The binder covered a largely hydrophobic stretch of beta strands, and the loops around it, on a BIG2 domain-containing protein from Lachnospiraceae. A 68-residue minibinder, it paired one of its own strands with the target's and laid a helix alongside. All structures and binding effects described here came from computation, and none was measured.

Target sequence: MAKLGGKYPAKAIKTLKSTATRITKFNNRKIDGKGVYTIYVVAMKREGGKETELAKSIVGIVAGGKDAKYTNVRSITLKTKTLSVAAGASAKIKAKTVRVDKKKKLADKKTKEFRYASSDNSIATVDENGNVTGVKAGTCKVYVYSKNGLAKAVSVTVK

Starting binder, the first parent sequence: MPKPDDFDPRSSLLKLALRLLRGMGGPKFKNVKFKMEIRREGESENDRTVIEFEYNEDDDDDRFRFRR

The two are predicted to dock like this:
Amino acid sequence: MAKLGGKYPAKAIKTLKSTATRITKFNNRKIDGKGVYTIYVVAMKREGGKETELAKSIVGIVAGGKDAKYTNVRSITLKTKTLSVAAGASAKIKAKTVRVDKKKKLADKKTKEFRYASSDNSIATVDENGNVTGVKAGTCKVYVYSKNGLAKAVSVTVK
Amino acid sequence: MPKPDDFDPRSSLLKLALRLLRGMGGPKFKNVKFKMEIRREGESENDRTVIEFEYNEDDDDDRFRFRR
Repeated sequence: MAKLGGKYPAKAIKTLKSTATRITKFNNRKIDGKGVYTIYVVAMKREGGKETELAKSIVGIVAGGKDAKYTNVRSITLKTKTLSVAAGASAKIKAKTVRVDKKKKLADKKTKEFRYASSDNSIATVDENGNVTGVKAGTCKVYVYSKNGLAKAVSVTVK
Repeated sequence: MPKPDDFDPRSSLLKLALRLLRGMGGPKFKNVKFKMEIRREGESENDRTVIEFEYNEDDDDDRFRFRR
């Protein structure tokens, strides 16, 4: 039974390394190969006895490999690999997902199939639908994220 | 065809957390604590697990990179 708001101080899962680390329990329940999980990461700084949020990741969604209904994204296919727009103009990124199991659905109807982030909002911004708007002449990347956190980058040039 | 172990939540959740951390600029944060919040679908929205951890980039392990 999961309980709300509980804090579990945990050491870095990879004790100074990022490989081969596992989470074996979730609110005292063994994690099996089924179910759908959502996850995000927050960077926190403590000053003067108060915690302040510095940054929050996008929400990631993963289905277990044994889940009967849901599958994960295997890859992202970018139809738009590069994008050139004038300052003040917009253009839409076109992308598709490839599912691990084509007979299953992607989980979480509330979360869009893709989420987007600009590497430099002062050069170009992107909305929730993948529309890129040029701000200032320059180059940047716009990242396209799948539900399970896979990413591809679109090279953006603003003239 | 993917193998069952490739989608074991035990390893997939950690890989997702690391991807998300690097996407938000994790290696450039110093003297900060990271929290990972996990919720299983089908449970109350107020039911979640919070895990705090430290993230340190290991110079001997440069293989983890932000995947495009």

## Variant 1: p.Lys35Glu

The binder's Lys35 shared backbone hydrogen bonding with target Val42, lay against Met44 and formed a salt bridge with Glu51. Predicted binding was essentially unchanged, so the parent sequence stayed. Glutamate kept the Val42 and Met44 contacts while facing Glu51 with a like charge, suggesting that the bridge mattered little.

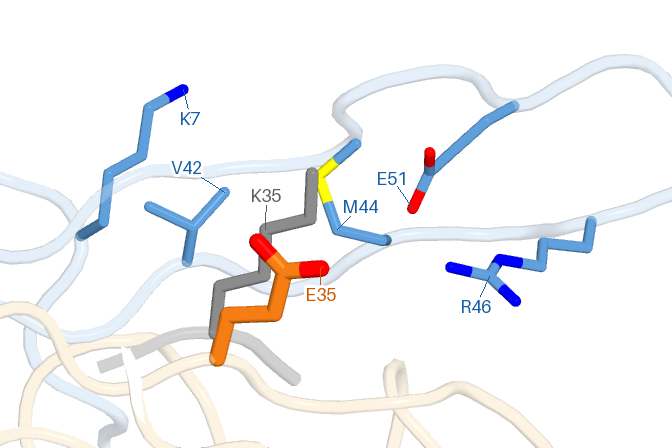
Mutation p.Lys35Glu, with the old side chain gray, the new one orange and target residues, including Val42, Met44 and Glu51, blue. Here and below, any dashes link polar atoms that lie close in one sampled model; the description keeps to bonds found in a majority of the models.

## Variant 2: p.Arg48Met

Arg48, in a binder loop, only grazed target Gly6 and Asn27. The predicted effect was neutral, and the mutation was dropped. Methionine reached target Tyr8 in a shifted pose, but this peripheral contact apparently added little.

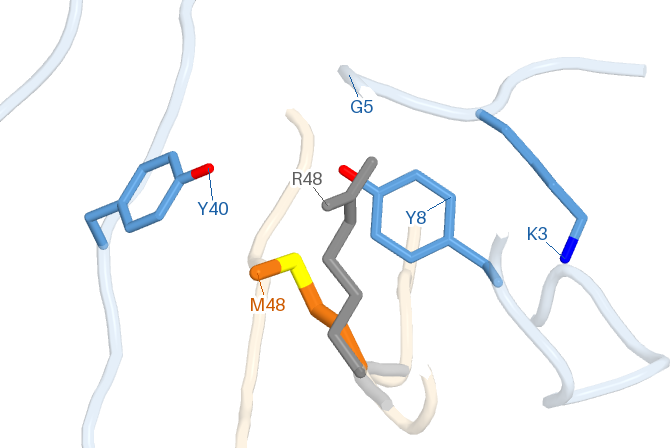
Mutation p.Arg48Met near target Lys3, Gly5, Tyr8 and Tyr40.

## Variant 3: p.Phe34Trp

On the binder's pairing strand, Phe34 rested against target Val41 and Ala43. Tryptophan brought a predicted gain, and this variant became the parent sequence. The pose adjusted and the larger ring also reached target Val42, probably covering more of the hydrophobic strand.

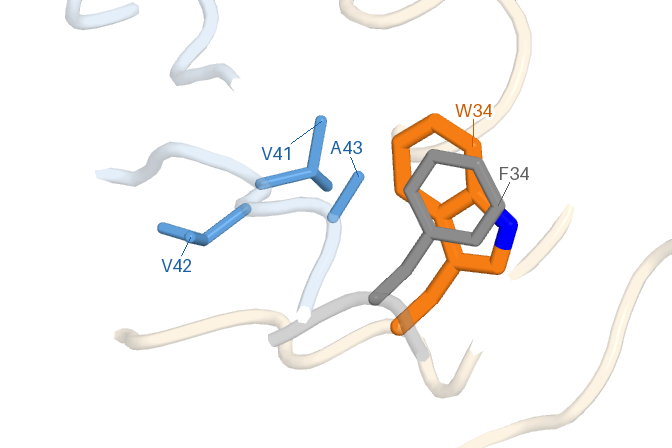
Mutation p.Phe34Trp beside target Val41, Val42 and Ala43.

## Variant 4: p.Phe29Glu, p.Arg65Trp and p.Phe66Lys

These mutations fell in binder loops. Phe29 touched target Ala43, Leu54 and Ala55, Arg65 made a backbone hydrogen bond to Tyr143, and Phe66 lay across Ala117, Ser118, Ser119 and Tyr143. Predicted binding was reduced, and the set was discarded. Glu29 found a salt bridge with target Lys45, but Trp65 and Lys66 held no stable contact. Losing aromatic packing was a plausible cause, though no mutation was tested alone.

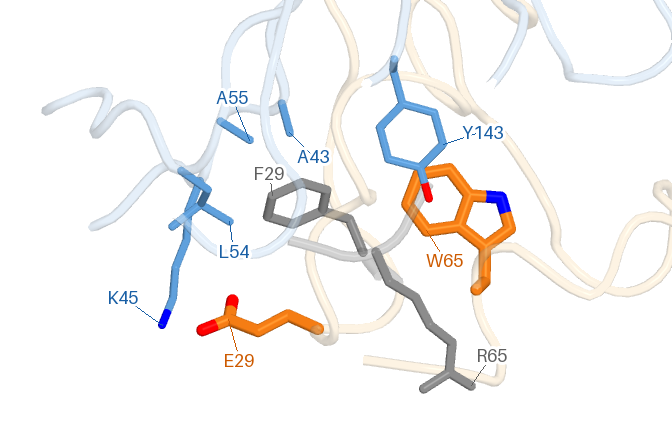
Mutations p.Phe29Glu and p.Arg65Trp with target Ala43, Lys45, Leu54, Ala55 and Tyr143.

## Variant 5: p.Pro9Ala

Pro9, in the binder's opening loop, leaned on target Ile31. The variant was an equally good predicted binder and was not kept. Alanine scarcely reached Ile31 in the shifted pose, so that contact seemed dispensable.

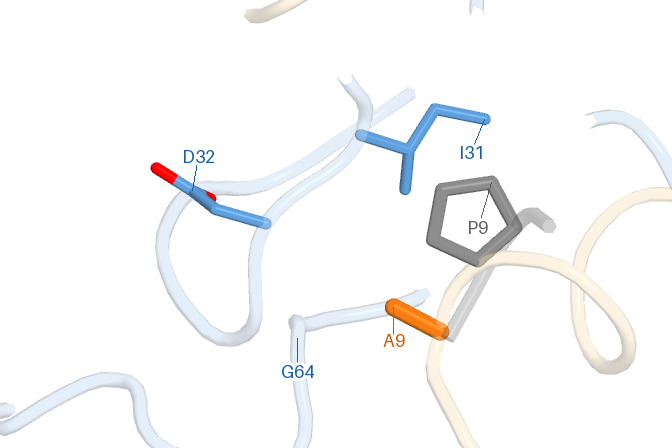
Mutation p.Pro9Ala near target Ile31, Asp32 and Gly64.

## Variant 6: p.Met36Lys, p.Glu37Asp and p.Arg39Asp

In the binder's pairing strand, Met36 sat against target Ile39 and Val41, Glu37 touched and hydrogen-bonded Tyr40, and Arg39 paired with the backbone of Thr38. The predicted effect was strongly negative, and the parent sequence stood. No reliable bound arrangement emerged, leaving no contacts to inspect. Lysine on a hydrophobic patch and aspartates, which suit strands poorly, may together have disrupted the pairing.

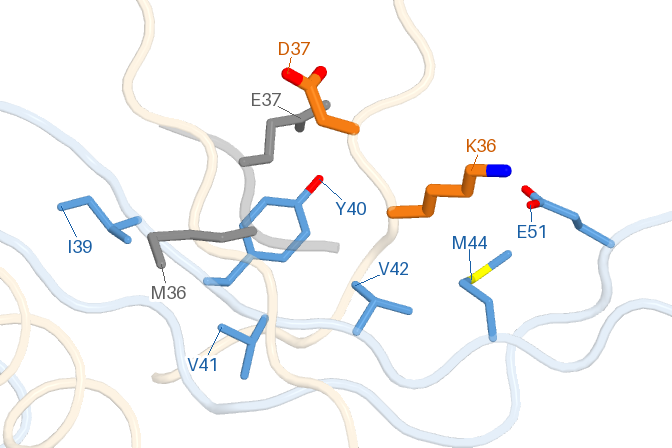
Mutations p.Met36Lys and p.Glu37Asp, with the variant laid onto the earlier pose beside target Ile39, Tyr40, Val41 and Val42.

## Variant 7: p.Lys33Glu

The binder's Lys33 paired with the backbone of target Met44 and formed a salt bridge with Glu51, close to the positive Arg46. Predicted binding hardly moved, and lysine stayed. Glutamate kept the backbone pairing and bridged to Arg46 while sitting near Glu51, apparently trading one attraction and repulsion for another.

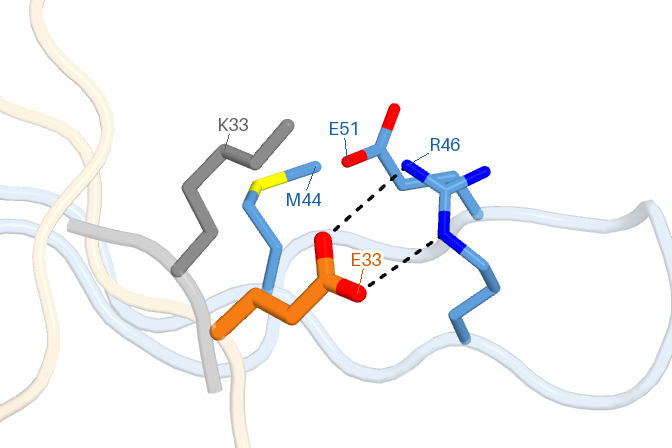
Mutation p.Lys33Glu among target Met44, Arg46 and Glu51.

## Variant 8: p.Asn56Gln

Asn56, in a binder loop, brushed target Thr19. The mutation was not expected to alter affinity and was left behind. Glutamine made no lasting target contact, consistent with a position on the fringe of the interface.

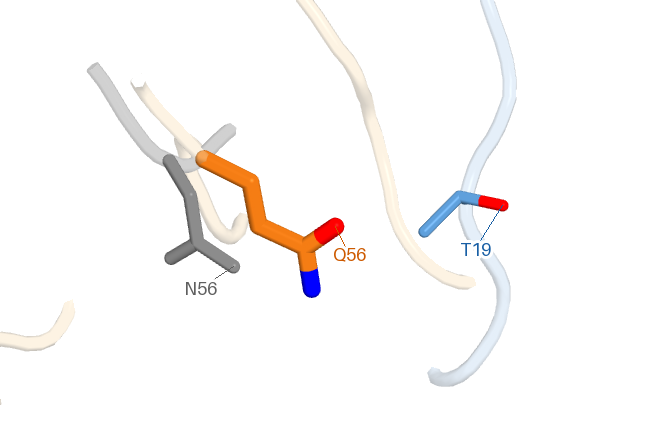
Mutation p.Asn56Gln near target Thr19.

## Variant 9: p.Phe53Val

Phe53, on the binder's second strand, rested on target Thr21. A large predicted loss followed, and the variant was rejected. Valine only skimmed target Leu16, Lys17 and Ser18, the pose moved, and binder Gly23 lost its hydrogen bond to target Tyr145. The ring may also have supported the binder's own fold, since its small target contact hardly explained so large an effect.

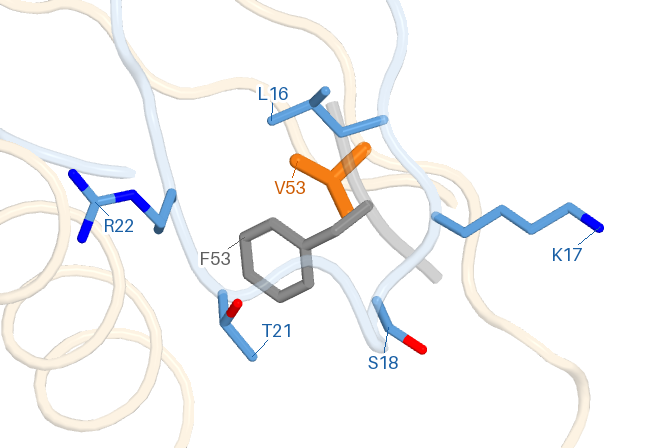
Mutation p.Phe53Val with target Leu16, Lys17, Ser18, Thr21 and Arg22.

## Variant 10: p.Leu21Ile

In the binder's helix, Leu21 made only glancing contact with target Val41. Predicted binding improved, and isoleucine entered the parent sequence. The pose shifted, but Ile21 touched Val41 just as lightly, so the contacts did not explain the result.

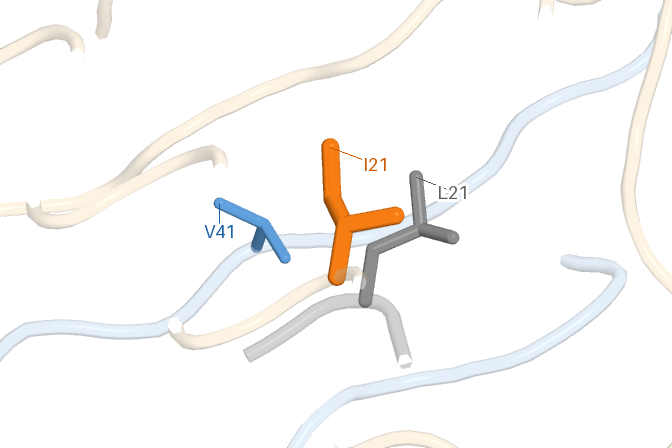
Mutation p.Leu21Ile beside target Val41.

## Variant 11: p.Leu20Phe, p.Glu37Ile and p.Glu41Val

The binder's helical Leu20 touched target Ile39. Glu37 met Tyr40 through backbone and side chain, while Glu41, just past the pairing strand, lay against Val36 and bonded to its backbone. Together the mutations were expected to enhance affinity, and all were carried forward.

Phe20 spread across target Ile39, Val41, Ser57 and Gly60. Ile37 gave up the side-chain hydrogen bond to Tyr40 but kept the packing and backbone pairing, and Val41 added contact with target Tyr37. Broader hydrophobic coverage and strand-friendly branched side chains could both have helped, but their shares could not be separated.

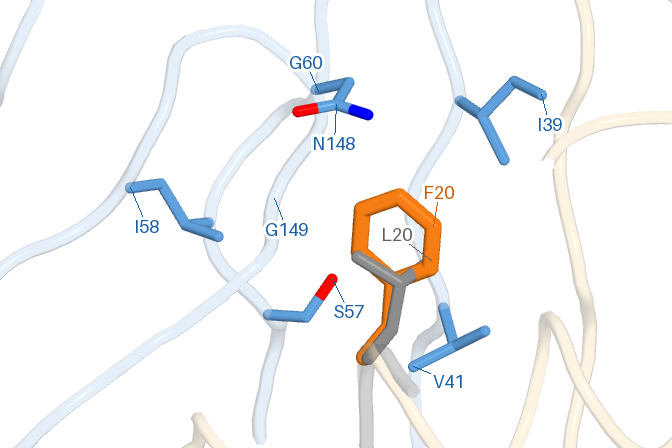
Mutation p.Leu20Phe with target residues including Ile39, Val41, Ser57 and Gly60.

## Variant 12: p.Lys3Glu, p.Asp8Glu and p.Asp47His

None of these binder loop residues had a persistent target contact. The predicted effect was negligible, and the parent sequence was retained. Glu3, Glu8 and His47 merely brushed target Arg74, Gly65 and Arg29, respectively, probably too lightly to matter.

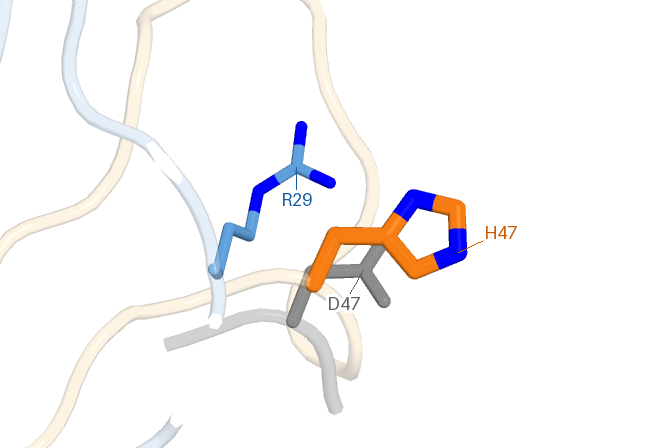
Mutation p.Asp47His near target Arg29.

## Variant 13: p.Lys33Leu, p.Asp60Lys and p.Phe64Val

Binder Lys33 paired with target Met44 and bridged to Glu51, Asp60 had no regular partner, and Phe64 nestled among target Tyr143, Tyr145, Ala151 and Lys152. This variant was a poorer predicted binder and was set aside. Leu33 retained only the backbone pairing, Lys60 remained unengaged, and Val64 left its patch for target Ser18. Removing the ring was a likely contributor, although it was not tested separately.

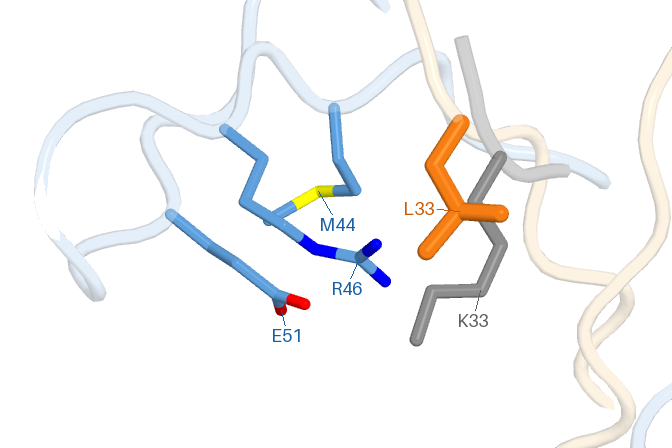
Mutation p.Lys33Leu with target Met44, Arg46 and Glu51.

## Variant 14: p.Pro9Ile

The binder's Pro9 still touched target Ile31. With isoleucine, predicted binding was unchanged, so proline remained. Ile9 reached Ile31, Asp32, Tyr37 and Val62, but in the shifted pose binder Phe20 lost target Val41 and Gly60. These changes may have offset each other, and as with alanine, the position appeared tolerant.

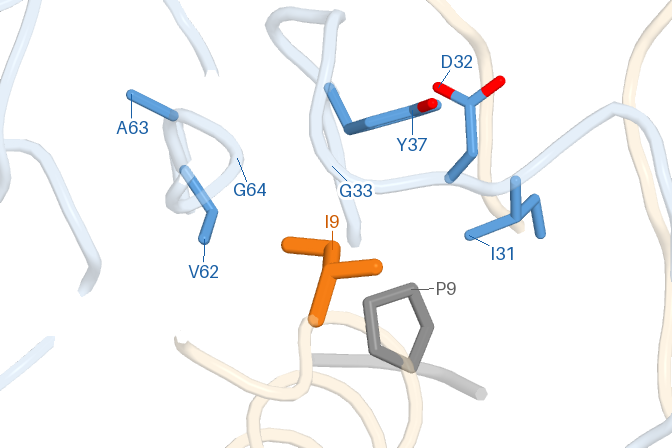
Mutation p.Pro9Ile, with the old binder laid onto the new pose, near target Ile31, Asp32, Tyr37 and Val62.

## Variant 15: p.Asp5Val

Asp5, near the binder's N-terminus, lay against target Gly65. There was no clear predicted gain or loss, and the mutation was not adopted. Valine made only faint contact with Gly65, suggesting that little depended on this side chain.

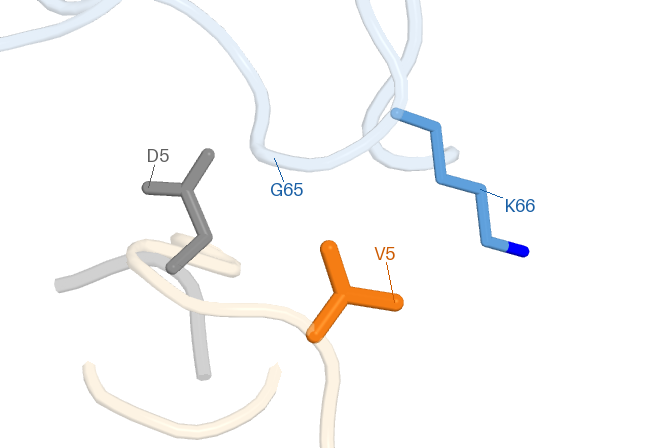
Mutation p.Asp5Val, with the old binder laid onto the new pose, near target Gly65 and Lys66.

## Variant 16: p.Trp34Lys

The binder's Trp34 covered target Val41, Val42 and Ala43. Lysine was expected to reduce affinity, so tryptophan stayed. Lys34 still reached Val41 and Ala43 but lost Val42, and binder Phe64 slipped away from target Tyr143, Ala151 and Lys152. A slender, charged chain probably suited this hydrophobic site less well than a broad ring.

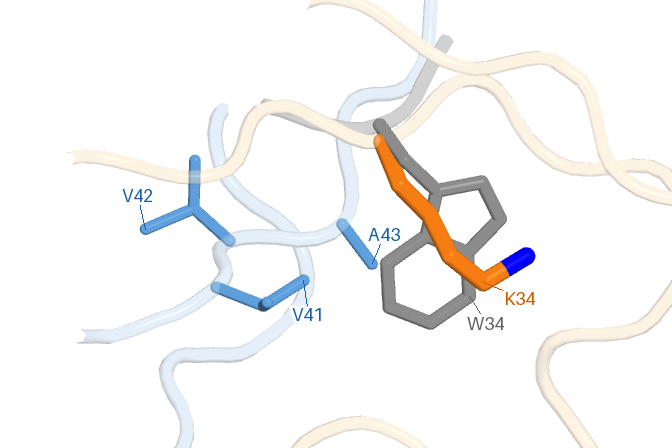
Mutation p.Trp34Lys beside target Val41, Val42 and Ala43.

## Variant 17: p.Val41Lys

Binder Val41 bonded to the backbone of target Val36 and touched both Val36 and Tyr37. The predicted effect was negative, and the parent sequence was kept. Lysine held on to Val36 but lost Tyr37 as the pose shifted. The earlier glutamate had also missed Tyr37, hinting that a compact, nonpolar side chain fitted best here.

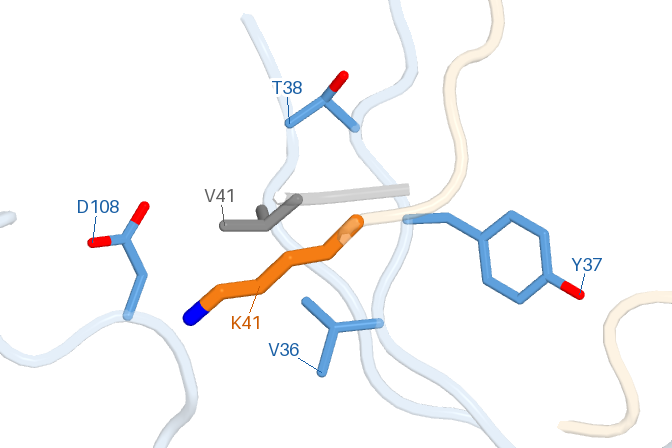
Mutation p.Val41Lys near target Val36, Tyr37, Thr38 and Asp108.

## What the predictions favored

The best design was variant 11, carrying p.Leu20Phe, p.Leu21Ile, p.Phe34Trp, p.Glu37Ile and p.Glu41Val. It was a far better predicted binder than the starting design, with a confidently modelled interface.

Final binder: MPKPDDFDPRSSLLKLALRFIRGMGGPKFKNVKWKMIIRRVGESENDRTVIEFEYNEDDDDDRFRFRR

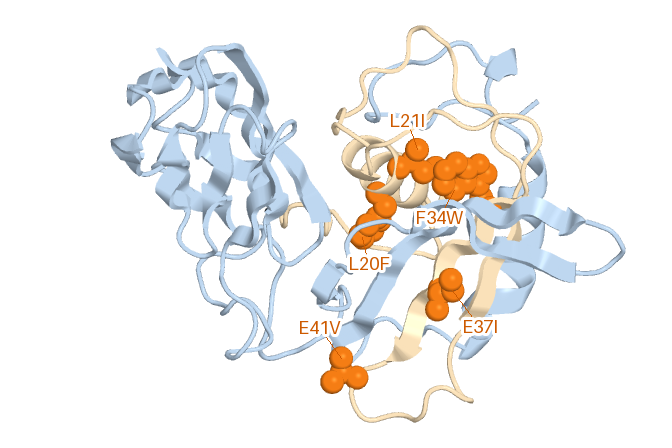
The final complex, with the target pale blue, the binder pale orange and side chains that differ from the start as orange spheres.

The predictions favored a binder strand, from residue 33 to 41, paired with the target backbone from Met44 to Val36 and rich in hydrophobic side chains. Tryptophan suited binder position 34, over target Val41, Val42 and Ala43, and valine suited position 41, beside target Tyr37. Phe20 and Ile37 belonged to a favorable combination, while the helix preferred isoleucine to leucine at 21 for unclear reasons.

They also favored keeping the binder's Phe53 and, on evidence from combined mutations only, Met36 and the rings of Phe29, Phe64 and Phe66, the last two beside target Tyr143. Charge reversal at binder position 33 or 35 and most peripheral loop mutations made little predicted difference. The changes to avoid were lysine at 34 or 41, shrinking Phe53 to valine, and loading the middle of the pairing strand with lysine and aspartates.